# Substitutions in a minibinder against a putative pterin-4-alpha-carbinolamine dehydratase

The target is a putative pterin-4-alpha-carbinolamine dehydratase from Streptomyces.

Target sequence: MPSEPLSQKEIEDRLRELPGWAFEDDHLVRTYRLATHRAASALVSHIAVVQDELNHHSDLTLGYDTVRLSVNSHDAGGLVTEKDFDLAERVESLVPAHGAS

Starting binder: MSNLSEKRRELVELILEAAEEFRRMLESGDLSDEARVFIRGFLALIEELQQTPPGSPNYTAYLGALQHIYDLIMEVLREDEARRQ

The two are predicted to dock like this:
Amino acid sequence: MPSEPLSQKEIEDRLRELPGWAFEDDHLVRTYRLATHRAASALVSHIAVVQDELNHHSDLTLGYDTVRLSVNSHDAGGLVTEKDFDLAERVESLVPAHGAS
Amino acid sequence: MSNLSEKRRELVELILEAAEEFRRMLESGDLSDEARVFIRGFLALIEELQQTPPGSPNYTAYLGALQHIYDLIMEVLREDEARRQ
């Protein structure tokens, strides 16, 4: 069932272990930069599969040389939950292989 | 039904063969930086595919992502070869 929303303090505490991720407008957000558009497209492909596997999806935006994620839990009233952090942590584990910064 | 299973098996075999060749290429040291990045991303996805049950709905999605990155690797390798000539 839906995860319980986290307090702002809980979110800030968890973000200390996810450098580069931020809490904005009730979302966890992260922007990765890559060397080329096709490198960004490869990262998007990997993240998309992971999001399907977790059954939890961000707004995932492919820019010219960036990939941006913006995520919260709509089934928790559009607030941040543990599921959002599960996604963020999983993405952080895969991005080094793609050369993202 | 059996035709689709056969095609999936063929794709998996191709992808796993490619992974072994790419691993050997990383060891040889004869790759551009861009090729190395794509190959490392491909191999990370291979690891995740191998942890995914073949009956899972996500298994086909992993194969799709692997095909996409394989095509990018081949494109980069072709470009790298052209620059050496």

Nothing here is measured in a lab: every structure and every effect is a computed prediction.

## 1. Alanine 61 to arginine

The binder's Ala61, in helix 3, rests against target Val49. Changing it to arginine is predicted to be neutral, so the starting design remains the baseline. Arg61 keeps the Val49 contact and adds a salt bridge to target Asp52, but that charge pair alone brings no clear gain.

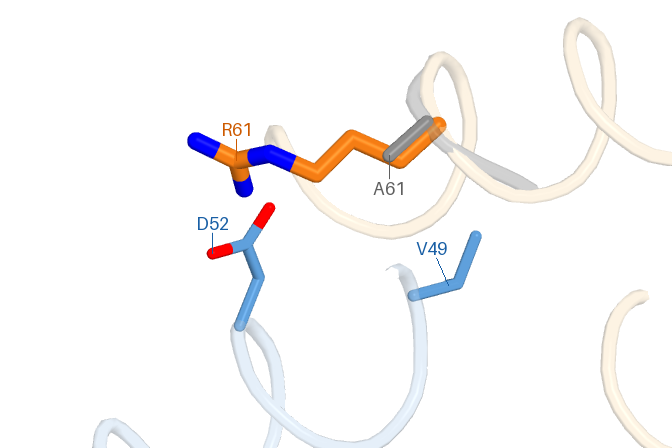
Alanine 61 to arginine beside target Val49 and Asp52, with the old side chain gray, the new one orange and target residues blue. In every panel, a dashed line is a polar contact in that particular model; some don't hold up in repeat predictions, and the text doesn't count them.

## 2. Alanine 44 to serine, alanine 61 to arginine, isoleucine 69 to valine

Binder Ala44 grazes target His46 and Ala97, Ala61 contacts Val49, and Ile69 sits against Ala42. Together the substitutions are predicted to be beneficial, and all three enter the baseline.

Ser44 and Val69 keep their predecessors' contacts, Arg61 again pairs with target Asp52, and binder His68 gains a hydrogen bond to target Ser41. Since arginine alone is neutral, the gain presumably needs at least one of the other changes, perhaps through a small shift in how the helices sit.

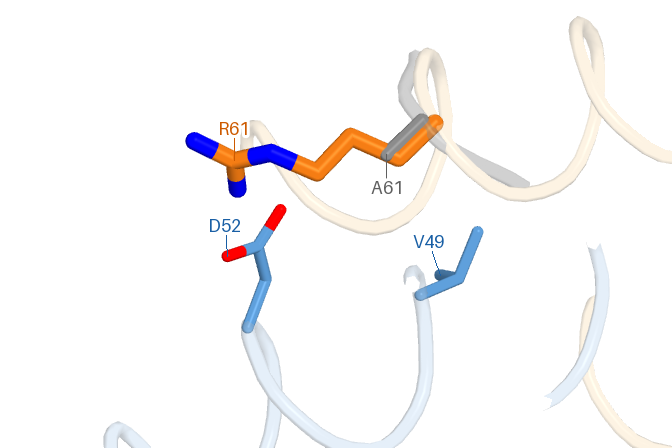
Alanine 61 to arginine, with target Val49 and Asp52.

## 3. Glutamate 47 to alanine, glutamine 51 to alanine

Neither of these binder residues in helix 2 makes lasting contact with the target. The candidate is predicted to be beneficial and becomes the baseline. The alanines stay off the target too, so contacts do not explain the gain. Alanine's preference for helices may help steady the binder.

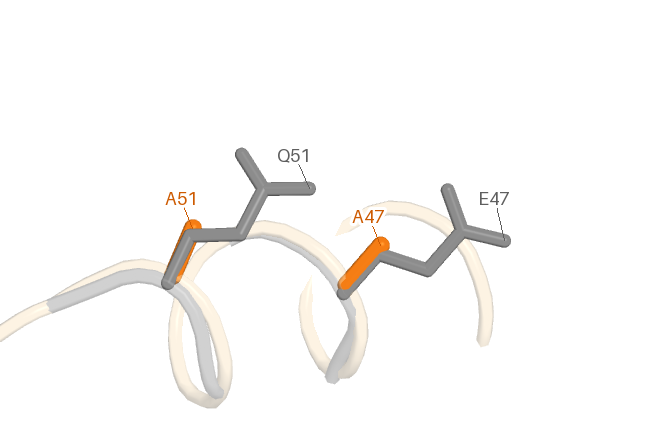
Glutamate 47 and glutamine 51 to alanine, with no target residue near enough to draw.

## 4. Valine 37 to threonine, isoleucine 46 to valine, glutamate 48 to glycine

In helix 2, binder Val37 leans on target His98, while Ile46 has no regular target partner. Binder Glu48 hydrogen bonds to target His46 and forms a salt bridge with Arg90. The effect is predicted to be neutral, and the baseline stands.

Thr37 still meets His98, but Gly48 loses all of the glutamate's contacts. Glu48 also lies near the target's negatively charged Glu53, so relief of that repulsion might offset the loss.

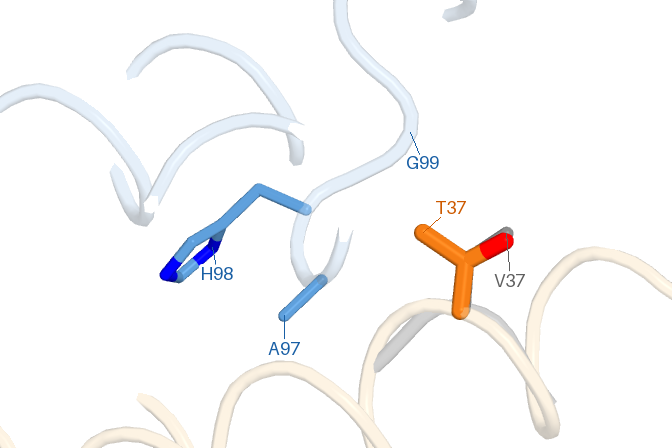
Valine 37 to threonine, near target Ala97, His98 and Gly99.

## 5. Phenylalanine 38 to tryptophan, arginine 40 to methionine

Binder Phe38, in helix 2, lies against target Arg38, Ala39 and Ala42, while Arg40 only brushes target Ala97. This pair is predicted to be strongly deleterious and is dropped. No reliable bound arrangement emerges, so there are no new contacts to read. Tryptophan may be too bulky so close to the target helix, though the methionine could contribute.

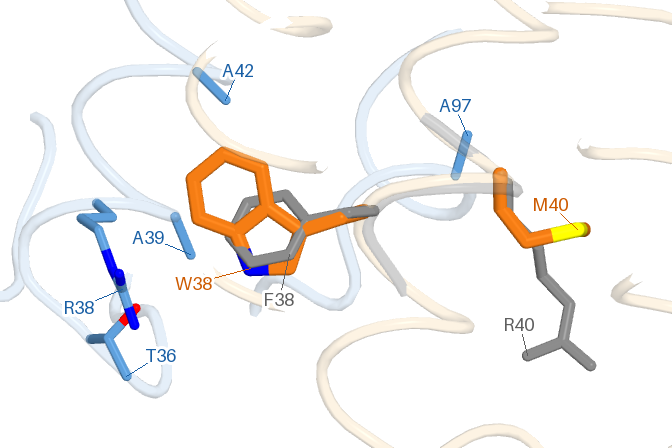
Phenylalanine 38 to tryptophan and arginine 40 to methionine, with target Arg38, Ala39, Ala42 and Ala97.

## 6. Leucine 11 to methionine, arginine 40 to asparagine

Binder Leu11, in helix 1, is outside the interface, and Arg40 is at its fringe by target Ala97. Replacing both is predicted to be neutral, leaving the baseline unchanged. Met11 stays off the target and Asn40 skims Ala97, suggesting that position 40 does not need a positive charge.

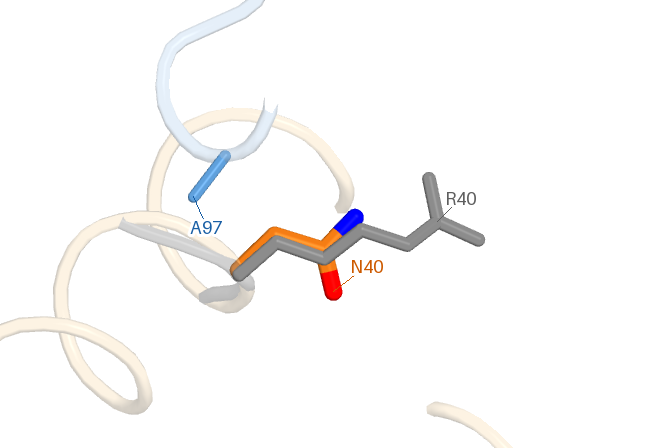
Arginine 40 to asparagine, next to target Ala97.

## 7. Phenylalanine 38 to tyrosine, tyrosine 62 to asparagine, valine 76 to tryptophan

Binder Phe38 covers target Arg38, Ala39 and Ala42. In helix 3, Tyr62 contacts target Val49 and hydrogen bonds to Glu53, while Val76 just reaches target Arg38. The combination is predicted to be strongly deleterious and is discarded.

The binder can no longer be placed with confidence. Crowding at position 38 or 76 and loss of the Tyr62 ring are plausible causes that cannot be separated here.

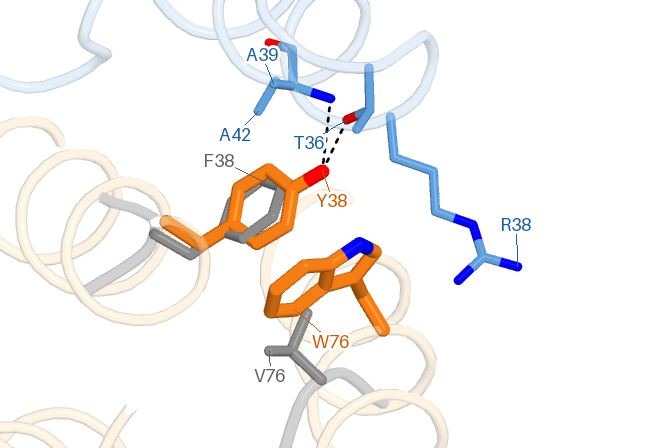
Phenylalanine 38 to tyrosine and valine 76 to tryptophan, with target Thr36, Arg38, Ala39 and Ala42.

## 8. Arginine 61 to asparagine

The baseline's Arg61 lies along target Val49 and forms a salt bridge with Asp52. Asparagine here is predicted to be deleterious, so arginine stays. Asn61 touches Val49 but loses Asp52, probably because it is short and uncharged. That loss may not be the whole reason, since alanine does about as well as arginine in the starting design.

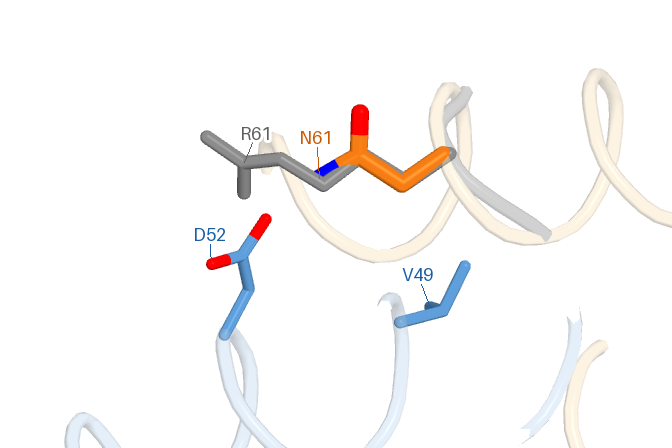
Arginine 61 to asparagine, beside target Val49 and Asp52.

## 9. Phenylalanine 38 to leucine, leucine 45 to tyrosine, leucine 72 to glutamate

Binder Phe38 and Leu72 both press on target Arg38, with Phe38 also meeting Ala39 and Ala42. Binder Leu45 sits against target His46. This candidate is predicted to be strongly deleterious and is not kept.

The modelled complex is too uncertain to interpret. Tyrosine may crowd His46, or glutamate may bury a charge where a nonpolar side chain fits, but no single substitution can be blamed.

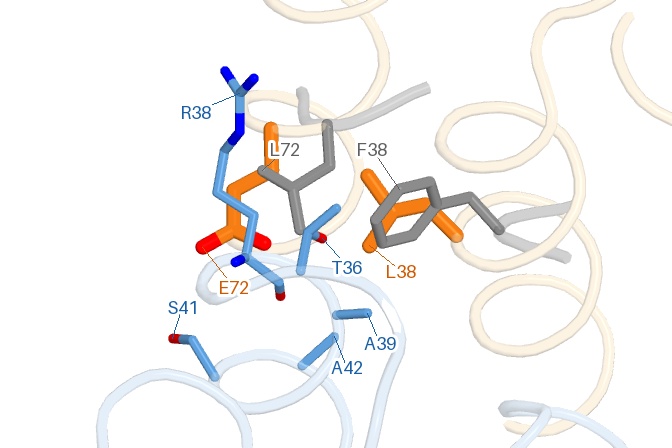
Phenylalanine 38 to leucine and leucine 72 to glutamate, with target Arg38, Ala39, Ser41 and Ala42.

## 10. Leucine 45 to glutamine, glutamate 75 to asparagine

Binder Leu45 contacts target His46 from helix 2, and Glu75 forms a salt bridge with target Arg38 from helix 3. Changing both is predicted to be strongly deleterious, and the baseline holds. The binder finds no dependable position on the target, possibly because it gives up a nonpolar contact and a charge pair at once.

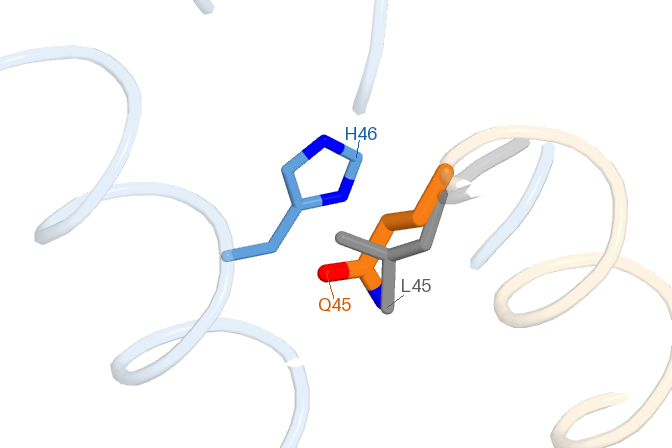
Leucine 45 to glutamine, next to target His46.

## 11. Glutamate 34 to asparagine, tyrosine 62 to asparagine

Binder Glu34, in helix 2, pairs with target Arg38, while Tyr62 engages target Val49 and Glu53. The result is predicted to be strongly deleterious, so neither change is retained.

Asn34 merely grazes target Thr36, and Asn62 keeps Val49 but loses the hydrogen bond to Glu53. Binder Arg61 also slips off Val49, although Val69 gains contact with target Ala42. The shorter, neutral side chains probably cannot replace the two polar links.

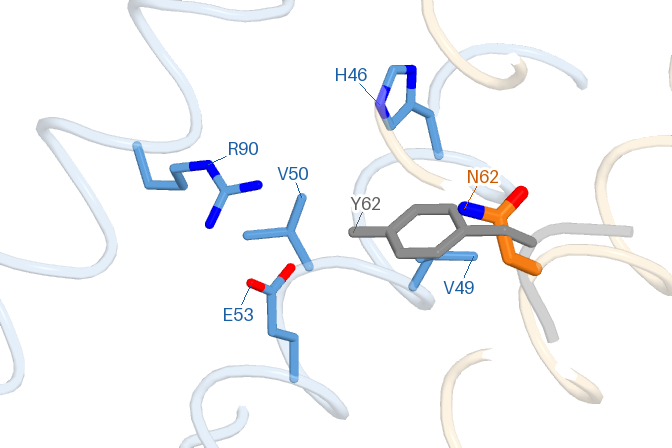
Tyrosine 62 to asparagine, among target His46, Val49, Val50, Glu53 and Arg90.

## 12. Glycine 41 to leucine, asparagine 58 to valine, histidine 68 to glutamine

The backbone of binder Gly41, in helix 2, hydrogen bonds to that of target Ala97. In helix 3, Asn58 touches target Glu53, and His68 rests on target Ser41 while hydrogen bonding to Ser45. These substitutions are predicted to be strongly deleterious and are set aside.

No trustworthy complex results. Leucine could block the close backbone approach that glycine permits, although the other two changes may also matter.

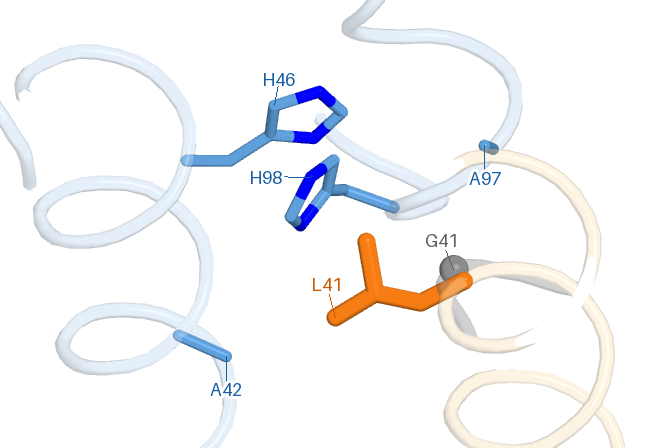
Glycine 41 to leucine, with target Ala42, His46, Ala97 and His98.

## 13. Asparagine 58 to tyrosine

Binder Asn58 lies against target Glu53. Tyrosine in its place is predicted to be deleterious, and the baseline keeps asparagine.

Tyr58 contacts target Asp52 and Glu53 and hydrogen bonds to the Asp52 backbone, while binder Tyr62 gains packing against Glu53. However, binder Arg61 loses its packing against Asp52, so the ring may compete with it for space. Extra contacts need not improve a design.

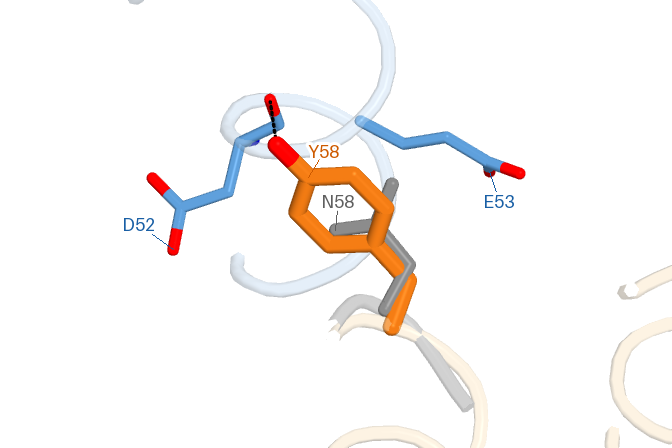
Asparagine 58 to tyrosine, beside target Asp52 and Glu53.

## 14. Arginine 40 to phenylalanine, arginine 61 to glutamine, glutamate 75 to leucine

Binder Arg40 skims target Ala97, while Arg61 and Glu75 form salt bridges with target Asp52 and Arg38, respectively. The trio is predicted to be strongly deleterious and goes no further.

Phe40 settles against Ala97, Gln61 keeps target Val49 and hydrogen bonds to Asp52, and Leu75 hardly reaches Arg38. The new contacts apparently fail to make up for two lost salt bridges.

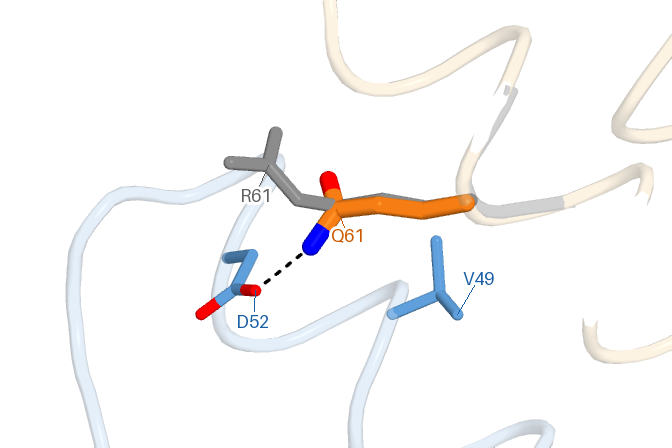
Arginine 61 to glutamine, with target Val49 and Asp52.

## 15. Phenylalanine 38 to leucine

Binder Phe38 spans target Arg38, Ala39 and Ala42. On its own, leucine is predicted to be beneficial, and it joins the baseline.

Leu38 keeps only the Arg38 contact, and binder Val37 leaves target His98. In exchange, binder Glu34 packs against and hydrogen bonds to target Thr36, and Val69 meets target Ala42. The smaller side chain may let its neighbours settle closer. Candidate 9's loss therefore probably involves its other two substitutions.

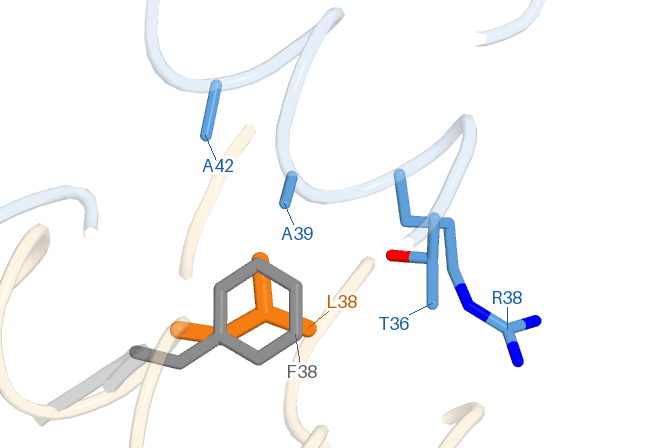
Phenylalanine 38 to leucine, near target Thr36, Arg38, Ala39 and Ala42.

## 16. Glycine 41 to glutamate, glutamate 75 to proline

Binder Gly41 makes the backbone hydrogen bond to target Ala97, and Glu75 pairs with target Arg38. This candidate is predicted to be strongly deleterious and is rejected.

Glu41 contacts target Ala39, Ala42 and His98, hydrogen bonding to His98 instead of Ala97. Pro75 has no lasting target contact, and binder His68 loses its packing on target Ser41 and its bond to Ser45. Glutamate may wedge the surfaces apart, while proline may distort helix 3.

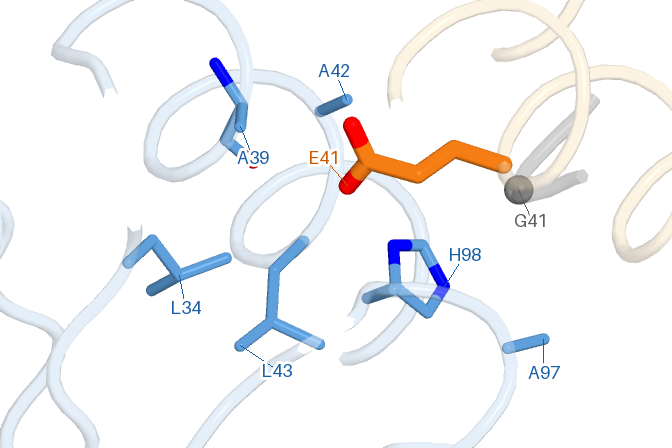
Glycine 41 to glutamate, among target Ala39, Ala42, Ala97 and His98.

## What this target wants from a binder

The best design is candidate 15, predicted to be far better than the start, with a confidently modelled interface. It carries Leu38, Ser44, Ala47, Ala51, Arg61 and Val69.

Final binder: MSNLSEKRRELVELILEAAEEFRRMLESGDLSDEARVLIRGFLSLIAELQATPPGSPNYTRYLGALQHVYDLIMEVLREDEARRQ

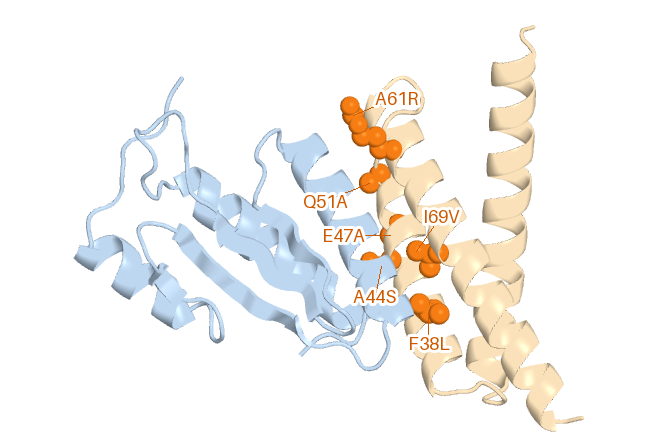
The final complex, with the target pale blue, the binder pale orange and side chains that differ from the start as orange spheres.

The predictions favor an interface built on binder helices 2 and 3. Around target Arg38, they favor acidic side chains at binder positions 34, 75 and 79, backed by nonpolar ones at 38, 72 and 76. Leucine outperforms phenylalanine at 38. Compact residues suit the middle, with binder Gly41 at target Ala97, Leu45 at His46, Ala65 at Ser45 and Val69 at Ala42, while His68 hydrogen bonds to target Ser41 and Ser45. At target Val49, Asp52 and Glu53, the favored binder set is Asn58, Arg61 and Tyr62, combining packing with polar bonds. Binder Glu48 appears dispensable despite its contacts.

The predictions disfavor tyrosine at binder position 58 and asparagine at 61. They also argue against larger aromatics at 38, bulky replacements for Gly41, and giving up Leu45, Tyr62 or Glu75, although those warnings rest on candidates with several substitutions at once.